Interviewer: This site on a bacterial RelE/ParE family toxin, from a type II toxin-antitoxin system, mixes arginines and aspartates with nonpolar side chains. How does a nanobody cover the greasy parts without stranding the charges?

The target is: MGRKVVFRAAAERDLAKLYKDIKESRGEPTVAINYIRRIRSFCEGFAEFPERGMKRDDIRPGLRIIGFERRVAIAFTFDEERVRIGRIFYGGQDYEALLGARE

The starting nanobody is: EVQLLESGGGEVQPGGSLRLSCAASGSIISLYDMSWYRQAPGKQREWVSTIFSSGNIRYAESVKGRFTISRDNAKNTLYLQMSSLRAEDTAVYYCARFDNSDDYWGPDGNYWGQGTLVTVKP

The predicted pose of the binder on its target:
């Protein structure tokens, strides 16, 4: 049985910022919204097969990172009931530093 | 102030056993995800095991079947029972606390001990 995919508040804020950045840089709201929709749809696919991406327990327990179209990194965890999308990073962000991988 | 203090490290022969302890203060460890990590000289920090606030437990494949993580909530202390030790287990072992409710997953909510050295003689 598939797990429920949930986006945490920080991931929703990440998506909103990404939408604004794409819209402002491209001047095309339709391009921006369709990109966000594709990211959400990609994440919904984790419901059936959440064991994806690179295990990054070295950063924090249970963390997985998966790329989307070489420009987006998605940080998530999962358990028996849920997949939790915790953060969504766009290209150029140092997500390892933002997640505390360096001390 | 949250403080984590590891103890129990030392020298041991291959095949031997040690029990590490992490005494916590300033925080009730049963409310958080508690982990052991280790770092050998010149190598990247490696995850060893986690006991989640839920009580669920996970181990790195390299230690599964040999190490047991546990906690004593009355003593607010995390343990790692290590057995069948090998040379590659030589490292400084660290206790860490992670807040699974942390919305940003940033480093500010994570706490680390100073480490305790485990040496498995060749």
């Amino acid at each position: 049985m598939g797990r429920k995919v949930v986006f945490r508040a920080a991931a929703e804020r990440d998506l909103a910022k990404l939408y604004k950045d794409i819209k402002e840089s491209r001047g095309e709201p339709t391009v921006a919204i369709n990109y966000i929709r594709r990211i959400r749809s990609f994440c919904e696919g984790f419901a059936e097969f959440p064991e994806r991406g690179m295990k990054r327990d070295d950063i924090r327990p249970g963390l997985r990172i998966i790329g989307f179209e070489r420009r987006v990194a998605i940080a998530f965890t999962f358990d028996e009931e849920r997949v939790r999308i915790g953060r969504i990073f766009y290209g150029g962000q140092d997500y390892e530093a933002l997640l505390g991988a360096r001390e | 102030e949250v403080q984590l203090l590891e103890s129990g490290g030392g020298e041991v022969q291959p095949g031997g056993s040690l029990r590490l302890s992490c005494a916590a203060s300033g925080s009730i460890i049963s409310l958080y995800d508690m982990s052991w990590y280790r770092q050998a000289p010149g190598k990247q920090r490696e995850w060893v095991s986690t006991i989640f606030s839920s009580g669920n437990i996970r181990y790195a494949e390299s230690v599964k079947g040999r190490f047991t993580i546990s906690r004593d909530n009355a003593k607010n202390t995390l343990y790692l029972q290590m057995s069948s030790l090998r040379a590659e287990d030589t490292a400084v072992y660290y206790c860490a606390r992670f807040d699974n409710s942390d919305d940003y997953w940033g480093p500010d909510g994570n706490y680390w001990g100073q480490g305790t050295l485990v040496t498995v003689k060749p």

Designer: It begins with CDR3, where its Trp105 lies against the target's strands and its Phe98 against target Arg60 and Pro61. CDR2 and the framework meet the loop around target Asp57. Numbering is sequential along each chain, not an antibody scheme. All structures and outcomes here are computed, and none is measured. Each candidate is compared with the reference, the best design so far.

Interviewer: Take R58F, D102K and Y104T. Binder Arg58 forms a salt bridge with target Asp57, binder Asp102 grazes target Arg8 and Arg60, and binder Tyr104 makes a backbone hydrogen bond to target Arg87. Do these mutations weaken binding?

Designer: Yes, the predicted loss is large. No reliable pose emerges, so the removed salt bridge is only one possible cause.

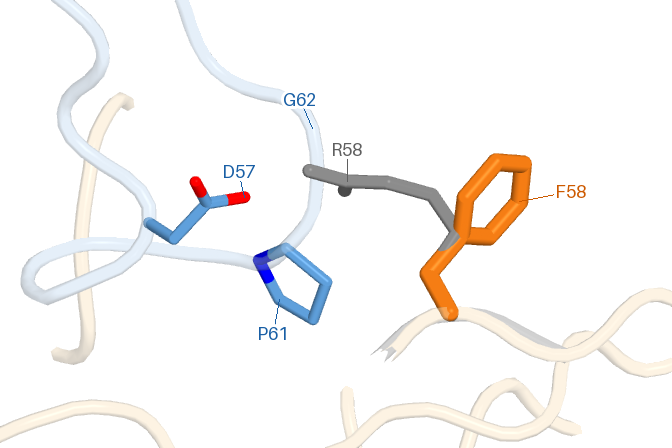
R58F is overlaid on the reference pose near target Asp57, Pro61 and Gly62, with the old side chain gray, the new one orange and target residues blue. Each close-up shows one of several predicted models, with close polar atoms joined by dashes; the text goes by what most predictions agree on, which may be fewer bonds.

Interviewer: Binder Asn110 only brushes target Arg60. I'm tempted to drop N110D from the panel. Would that mean missing a better binder?

Designer: No, drop it; predicted binding declines. An acid near an arginine sounds attractive, but there is no dependable pose to explain the result.

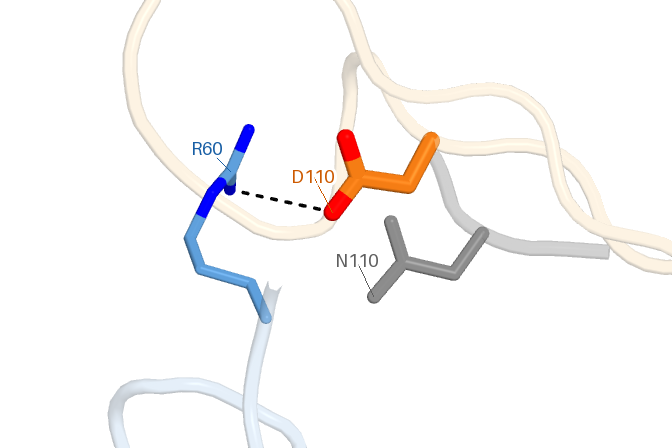
N110D is shown beside target Arg60.

Interviewer: Binder Tyr104 bonds to target Arg87, binder Gly106 skims target Arg60 and Leu98, and binder Pro107 rests on target Gly100. Is binding better after Y104D, G106N and P107R, or not?

Designer: Not. It's predicted to be worse. The new Arg107 forms a salt bridge with target Glu103 and bonds to the backbone of target Arg102, but binder Asp104 makes only glancing contacts and Asn106 no steady ones. Replacing glycine and proline may also disturb the loop's shape.

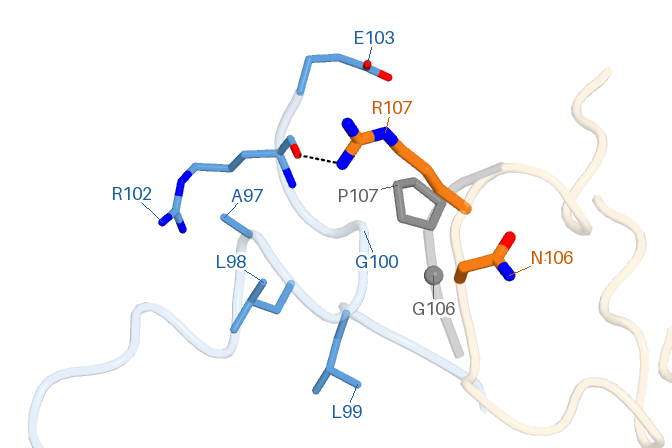
P107R and G106N are shown with target Leu98, Gly100, Arg102 and Glu103.

Interviewer: The backbones of binder Asn100 and Tyr104 bond to target Arg8 and Arg87 respectively, and binder Asn110 grazes target Arg60. Do N100Y, Y104I and N110L weaken binding?

Designer: Yes, by a wide margin in the prediction. The complex cannot be placed with confidence. Greasier side chains may suit these arginines poorly, but no single mutation can be blamed.

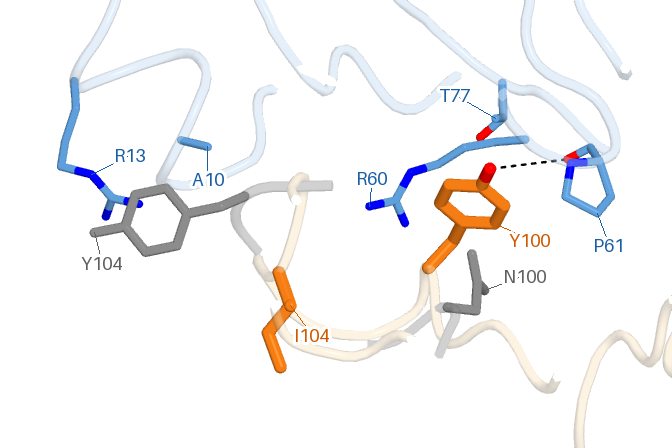
N100Y and Y104I are shown with target Ala10, Arg13, Arg60, Pro61 and Thr77.

Interviewer: Binder Phe52 lies against target Pro61, and binder Asn100 has that backbone bond to target Arg8. Would dropping the candidate with F52Y and N100D mean missing a better binder?

Designer: Yes, keep it; it is predicted to bind far better and becomes the reference. Binder Tyr52 stays on target Pro61, while binder Asp100 keeps the backbone bond and adds salt bridges to target Arg8 and Arg84. Binder Tyr104 also gains contact with target Ala10, and binder Trp105 with target Arg8. Charge pairing is a plausible reason, though the two mutations share the credit.

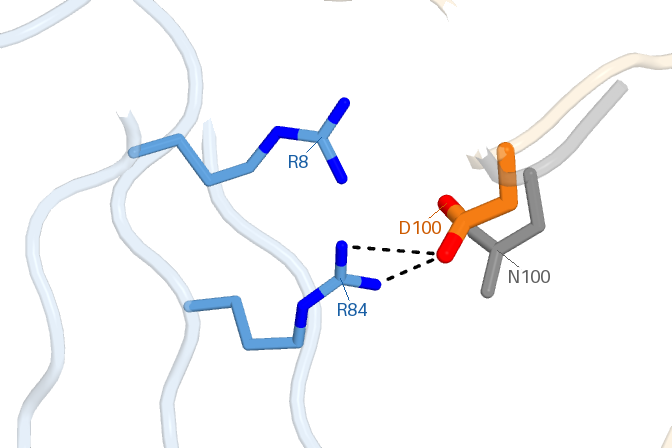
N100D is shown with target Arg8 and Arg84.

Interviewer: Y52I, D100Q and W105Y replace those two residues and the tryptophan, which touches target Arg8, Arg60, Leu63, Ala75, Phe76, Thr77 and Gly86. Is binding better, or not?

Designer: Not. It's computed to be far worse, with no trustworthy pose. Removing the charge while shrinking two aromatic side chains probably takes away too much.

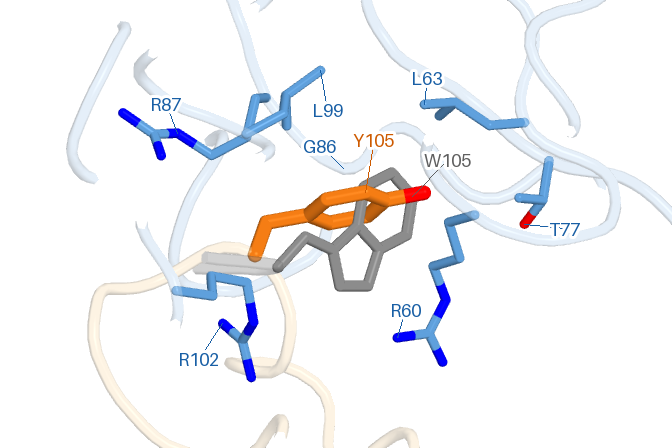
W105Y is shown among target Arg60, Leu63, Thr77, Gly86 and Leu99.

Interviewer: Binder Leu31 in CDR1, Asn56 in CDR2 and Asp108 in CDR3 have no lasting target contact. Do L31K, N56R and D108E weaken binding?

Designer: No, they strengthen it in the prediction, and all three carry forward. Binder Arg56 just reaches target Phe78 and Asp79, while binder Lys31 and Glu108 hold nothing steadily. Binder Trp105 picks up target Leu99. These small changes don't clearly explain the gain.

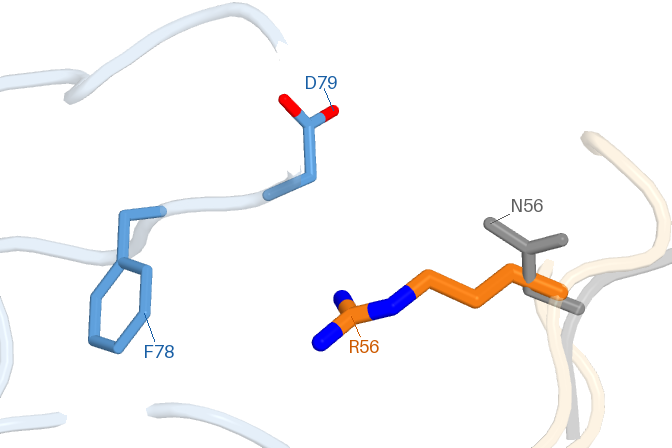
N56R is shown near target Phe78 and Asp79.

Interviewer: Binder Asp99 makes a backbone bond to target Arg60, and binder Ser101 skims target Arg8. Binder Tyr104 now lies on target Ala10 and Arg13, bonding to Arg13 and Arg87. If I drop the candidate with D99R, S101T and Y104E, do I miss a better binder?

Designer: No, drop it; modelled binding falls sharply. Binder Arg99 retains the backbone bond, but Thr101 and Glu104 have no stable partners. Losing the tyrosine's packing may matter, as may adding positive charge near target arginines.

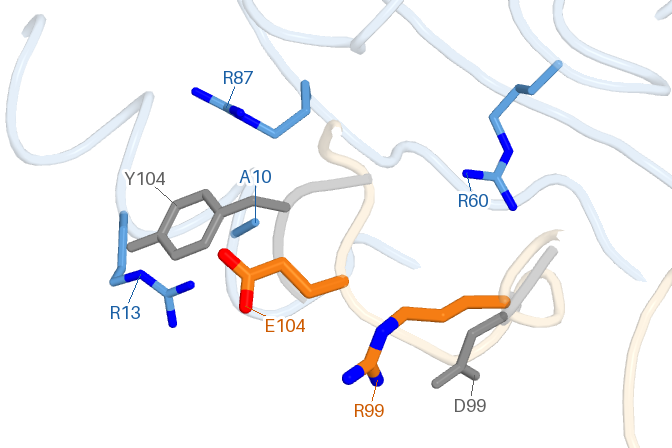
Y104E and D99R are shown with target Ala10, Arg13, Arg60 and Arg87.

Interviewer: Binder Arg58 pairs with target Asp57, binder Phe98 covers target Arg60 and Pro61, and binder Pro107 meets target Gly100. Is binding better after R58I, F98Y and P107V, or not?

Designer: Not. It's expected to be much worse. Separate parts of the interface change together, and without a credible pose I cannot separate their effects.

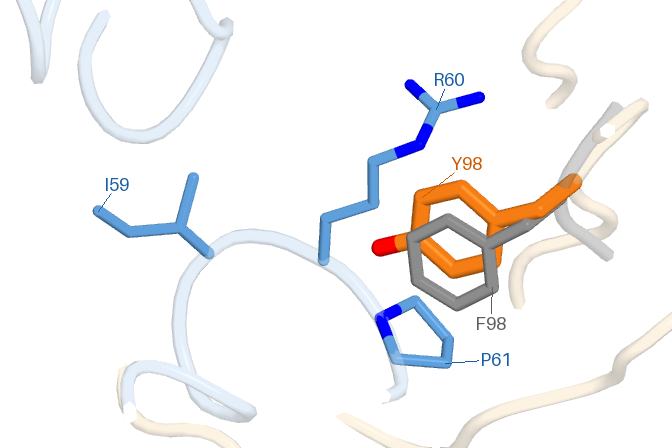
F98Y is shown with target Ile59, Arg60 and Pro61.

Interviewer: Binder Asp99 bonds to target Arg60, binder Ser101 grazes target Arg8, and binder Asp103 forms a salt bridge with target Arg13. Do D99E, S101D and D103G weaken binding?

Designer: Yes, they are predicted to. Binder Glu99 keeps the backbone bond, but Asp101 and Gly103 make no steady contact. Binder Asp102 loses a backbone bond to target Arg8, and binder Tyr104 loses its contact with target Ala10 and bond to Arg13. Perhaps trading a salt bridge for flexible glycine loosens the whole stretch.

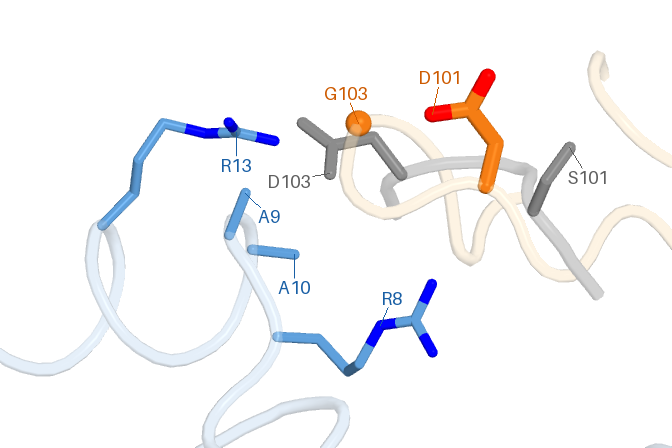
D103G and S101D are shown with target Arg8, Ala9, Ala10 and Arg13.

Interviewer: In CDR2, Thr50 and Tyr52 both rest on target Pro61. I'm tempted to drop T50Y with Y52E. Would I miss a better binder?

Designer: No, predicted binding declines steeply. Binder Tyr50 still touches the proline, but Glu52 does not, and binder Arg58 loses its salt bridge. New contacts from binder Asp102 to target Arg8 and Ala10 don't compensate. A carboxylate is probably a poor cover for proline, and the bulkier residue at 50 may shift the fit.

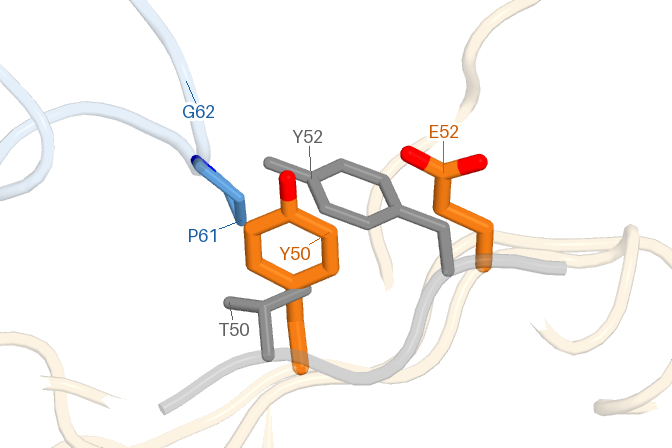
T50Y and Y52E are shown with target Pro61 and Gly62.

Interviewer: Binder Trp105 spans the target's strands and reaches its Arg8, Arg60, Leu63 and Leu99. Is binding better after W105T alone, or not?

Designer: Not. It's worse in the model. The threonine only brushes target Arg13, Arg87 and Leu98, and binder Asp102 and Tyr104 lose contacts too. The large ring seems both to fill this surface and to position its neighbours.

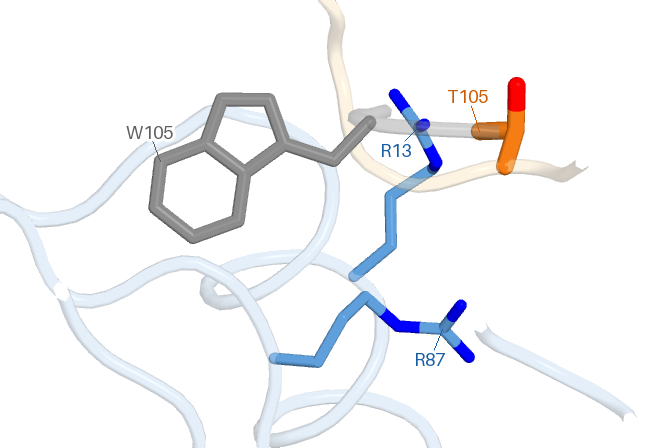
W105T is shown near target Arg13 and Arg87, with the reference overlaid on the candidate's pose.

Interviewer: Binder Arg56 skims target Phe78 and Asp79, while binder Asp100 pairs with target Arg8 and Arg84. Do the reversions R56N and D100N weaken binding?

Designer: Yes, computed binding is weaker. Binder Asn56 has no steady contact, and Asn100 keeps its backbone bond without the salt bridges. That supports a role for negative charge at 100, though it doesn't isolate it.

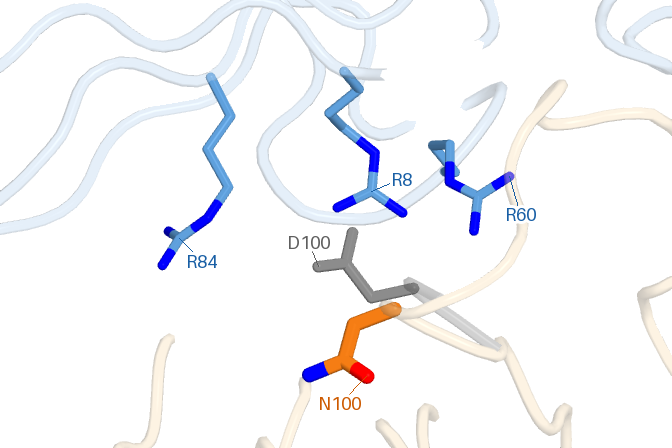
D100N is shown with target Arg8, Arg60 and Arg84.

Interviewer: Binder Phe98 lies across target Arg60 and Pro61. Would leaving F98E off the panel cost me a better binder?

Designer: No, drop it; the predicted decline is large. No convincing pose appears, but I infer that this spot needs nonpolar packing more than a countercharge for the arginine.

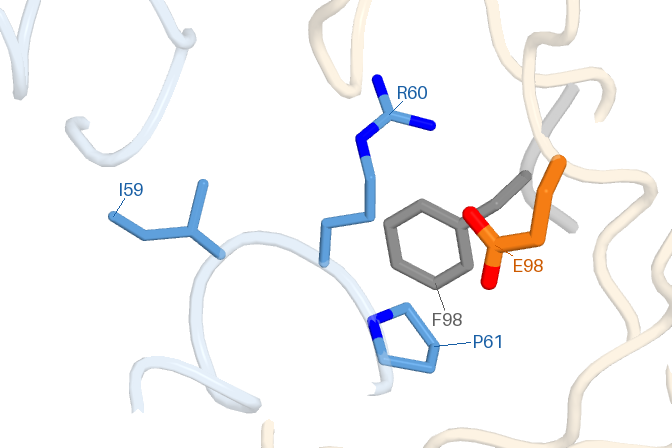
F98E is shown with target Ile59, Arg60 and Pro61.

Interviewer: Binder Asn110 still hardly reaches target Arg60. Is binding better after N110Q, or not?

Designer: Better, yes, according to the prediction, and this becomes the reference. Binder Gln110 hydrogen-bonds to the backbone of target Leu99 and Gly100, although binder Asp100 loses its salt bridge to target Arg8. One extra methylene apparently brings the amide within reach.

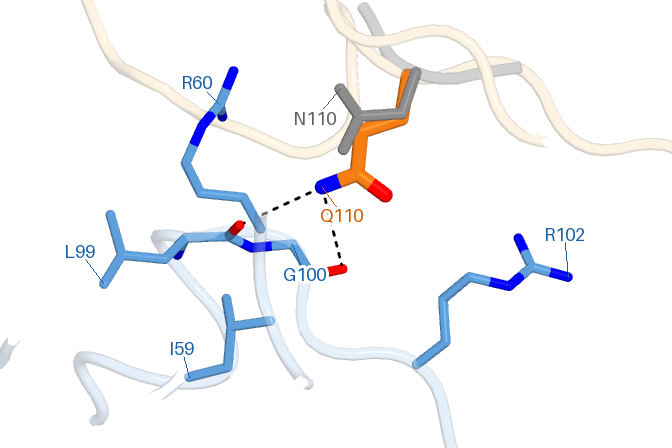
N110Q is shown with target Arg60, Leu99, Gly100 and Arg102.

Interviewer: Binder Ile28 has no persistent target contact, and Gln110 makes those backbone bonds. Do I28T and Q110D weaken binding?

Designer: Yes, in the model they do. Binder Thr28 stays unengaged, while binder Asp110 trades the backbone bonds for a salt bridge with target Arg60. Aspartate also fares poorly in N110D, suggesting that this position prefers a hydrogen-bond donor.

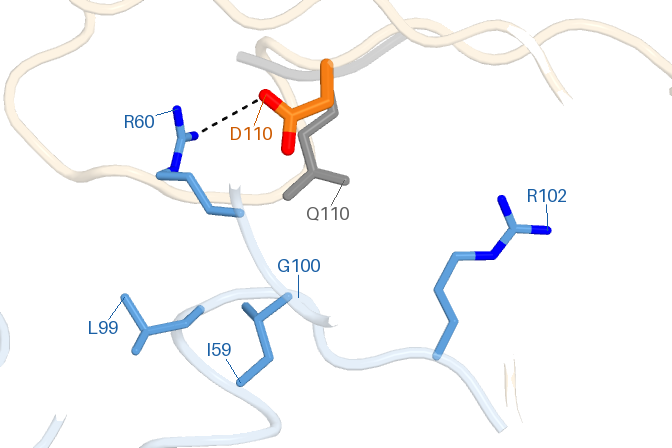
Q110D is shown with target Arg60, Leu99, Gly100 and Arg102.

Interviewer: Binder Trp105 retains its broad contact, including target Leu63, Ala75, Phe76 and Leu99. I'm tempted to drop W105M. Would I miss a better binder?

Designer: No, drop it; binding is expected to decline. Methionine lies against only target Arg60 and Gly86, and binder Tyr104 again loses contacts. Being hydrophobic seems insufficient without the ring's breadth.

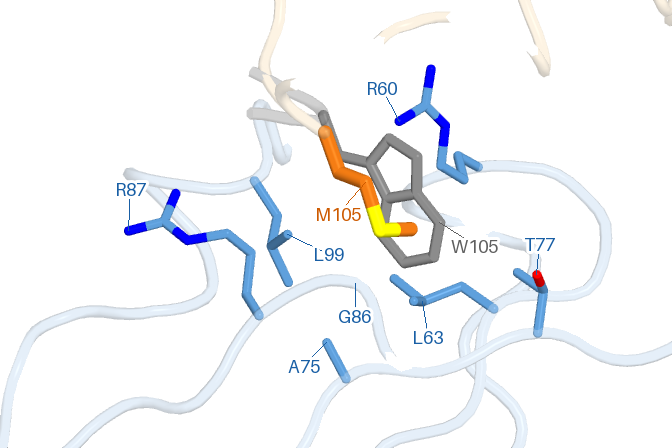
W105M is shown among target Arg60, Leu63, Ala75, Thr77, Gly86 and Leu99.

Interviewer: Binder Phe98 covers target Arg60 and Pro61, and binder Pro107 sits against target Gly100. Is binding better after F98Q and P107T, or not?

Designer: Not. It's predicted to be far worse. Binder Gln98 keeps only target Pro61, binder Thr107 has no steady contact, and binder Asp103 loses its salt bridge. New salt bridges to target Arg8 don't rescue it, which suggests that charge pairs cannot replace this packing.

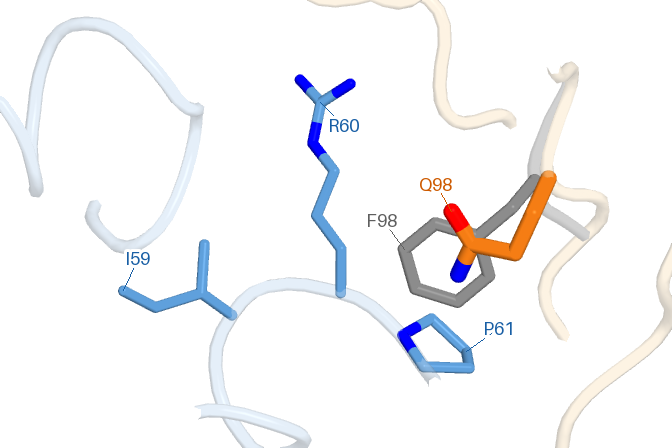
F98Q is shown with target Ile59, Arg60 and Pro61.

Interviewer: Which design comes out best overall?

Designer: The one carrying L31K, F52Y, N56R, N100D, D108E and N110Q. It is predicted to bind far better than the start, with a confidently modelled interface.

Its sequence is: EVQLLESGGGEVQPGGSLRLSCAASGSIISKYDMSWYRQAPGKQREWVSTIYSSGRIRYAESVKGRFTISRDNAKNTLYLQMSSLRAEDTAVYYCARFDDSDDYWGPEGQYWGQGTLVTVKP

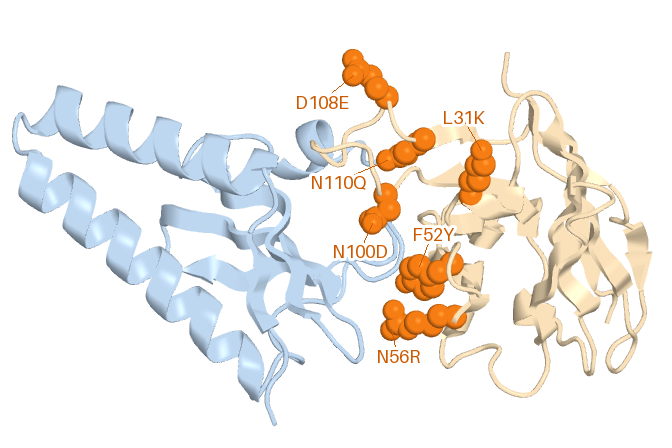
The whole final complex is shown with the target pale blue, the binder pale orange and side chains that differ from the start as orange spheres.

Interviewer: So what does this target want from a binder?

Designer: The predictions favor an aromatic core in CDR3, with Trp105 across the target's strands and Phe98 on target Arg60 and Pro61. They also favor glutamine at binder position 110, reaching the target's backbone. Single mutations support all three.

Around that core, they favor binder Asp100 facing target Arg84, binder Asp103 facing target Arg13, and binder Arg58 facing target Asp57. The binder's Tyr104, Pro107, small Thr50 and aromatic residue at 52 also look worth keeping, though the evidence for this outer group comes from combined mutations. Framework Tyr37 and Trp47 contact target Asp57 but remain untested.

The predictions disfavor shrinking the tryptophan, making position 98 polar, or adding an acid merely because an arginine is close. Candidates with acids at binder positions 98, 104 or 110 all lose ground. Charge appears to help where it adds to packing and backbone hydrogen bonds without displacing them.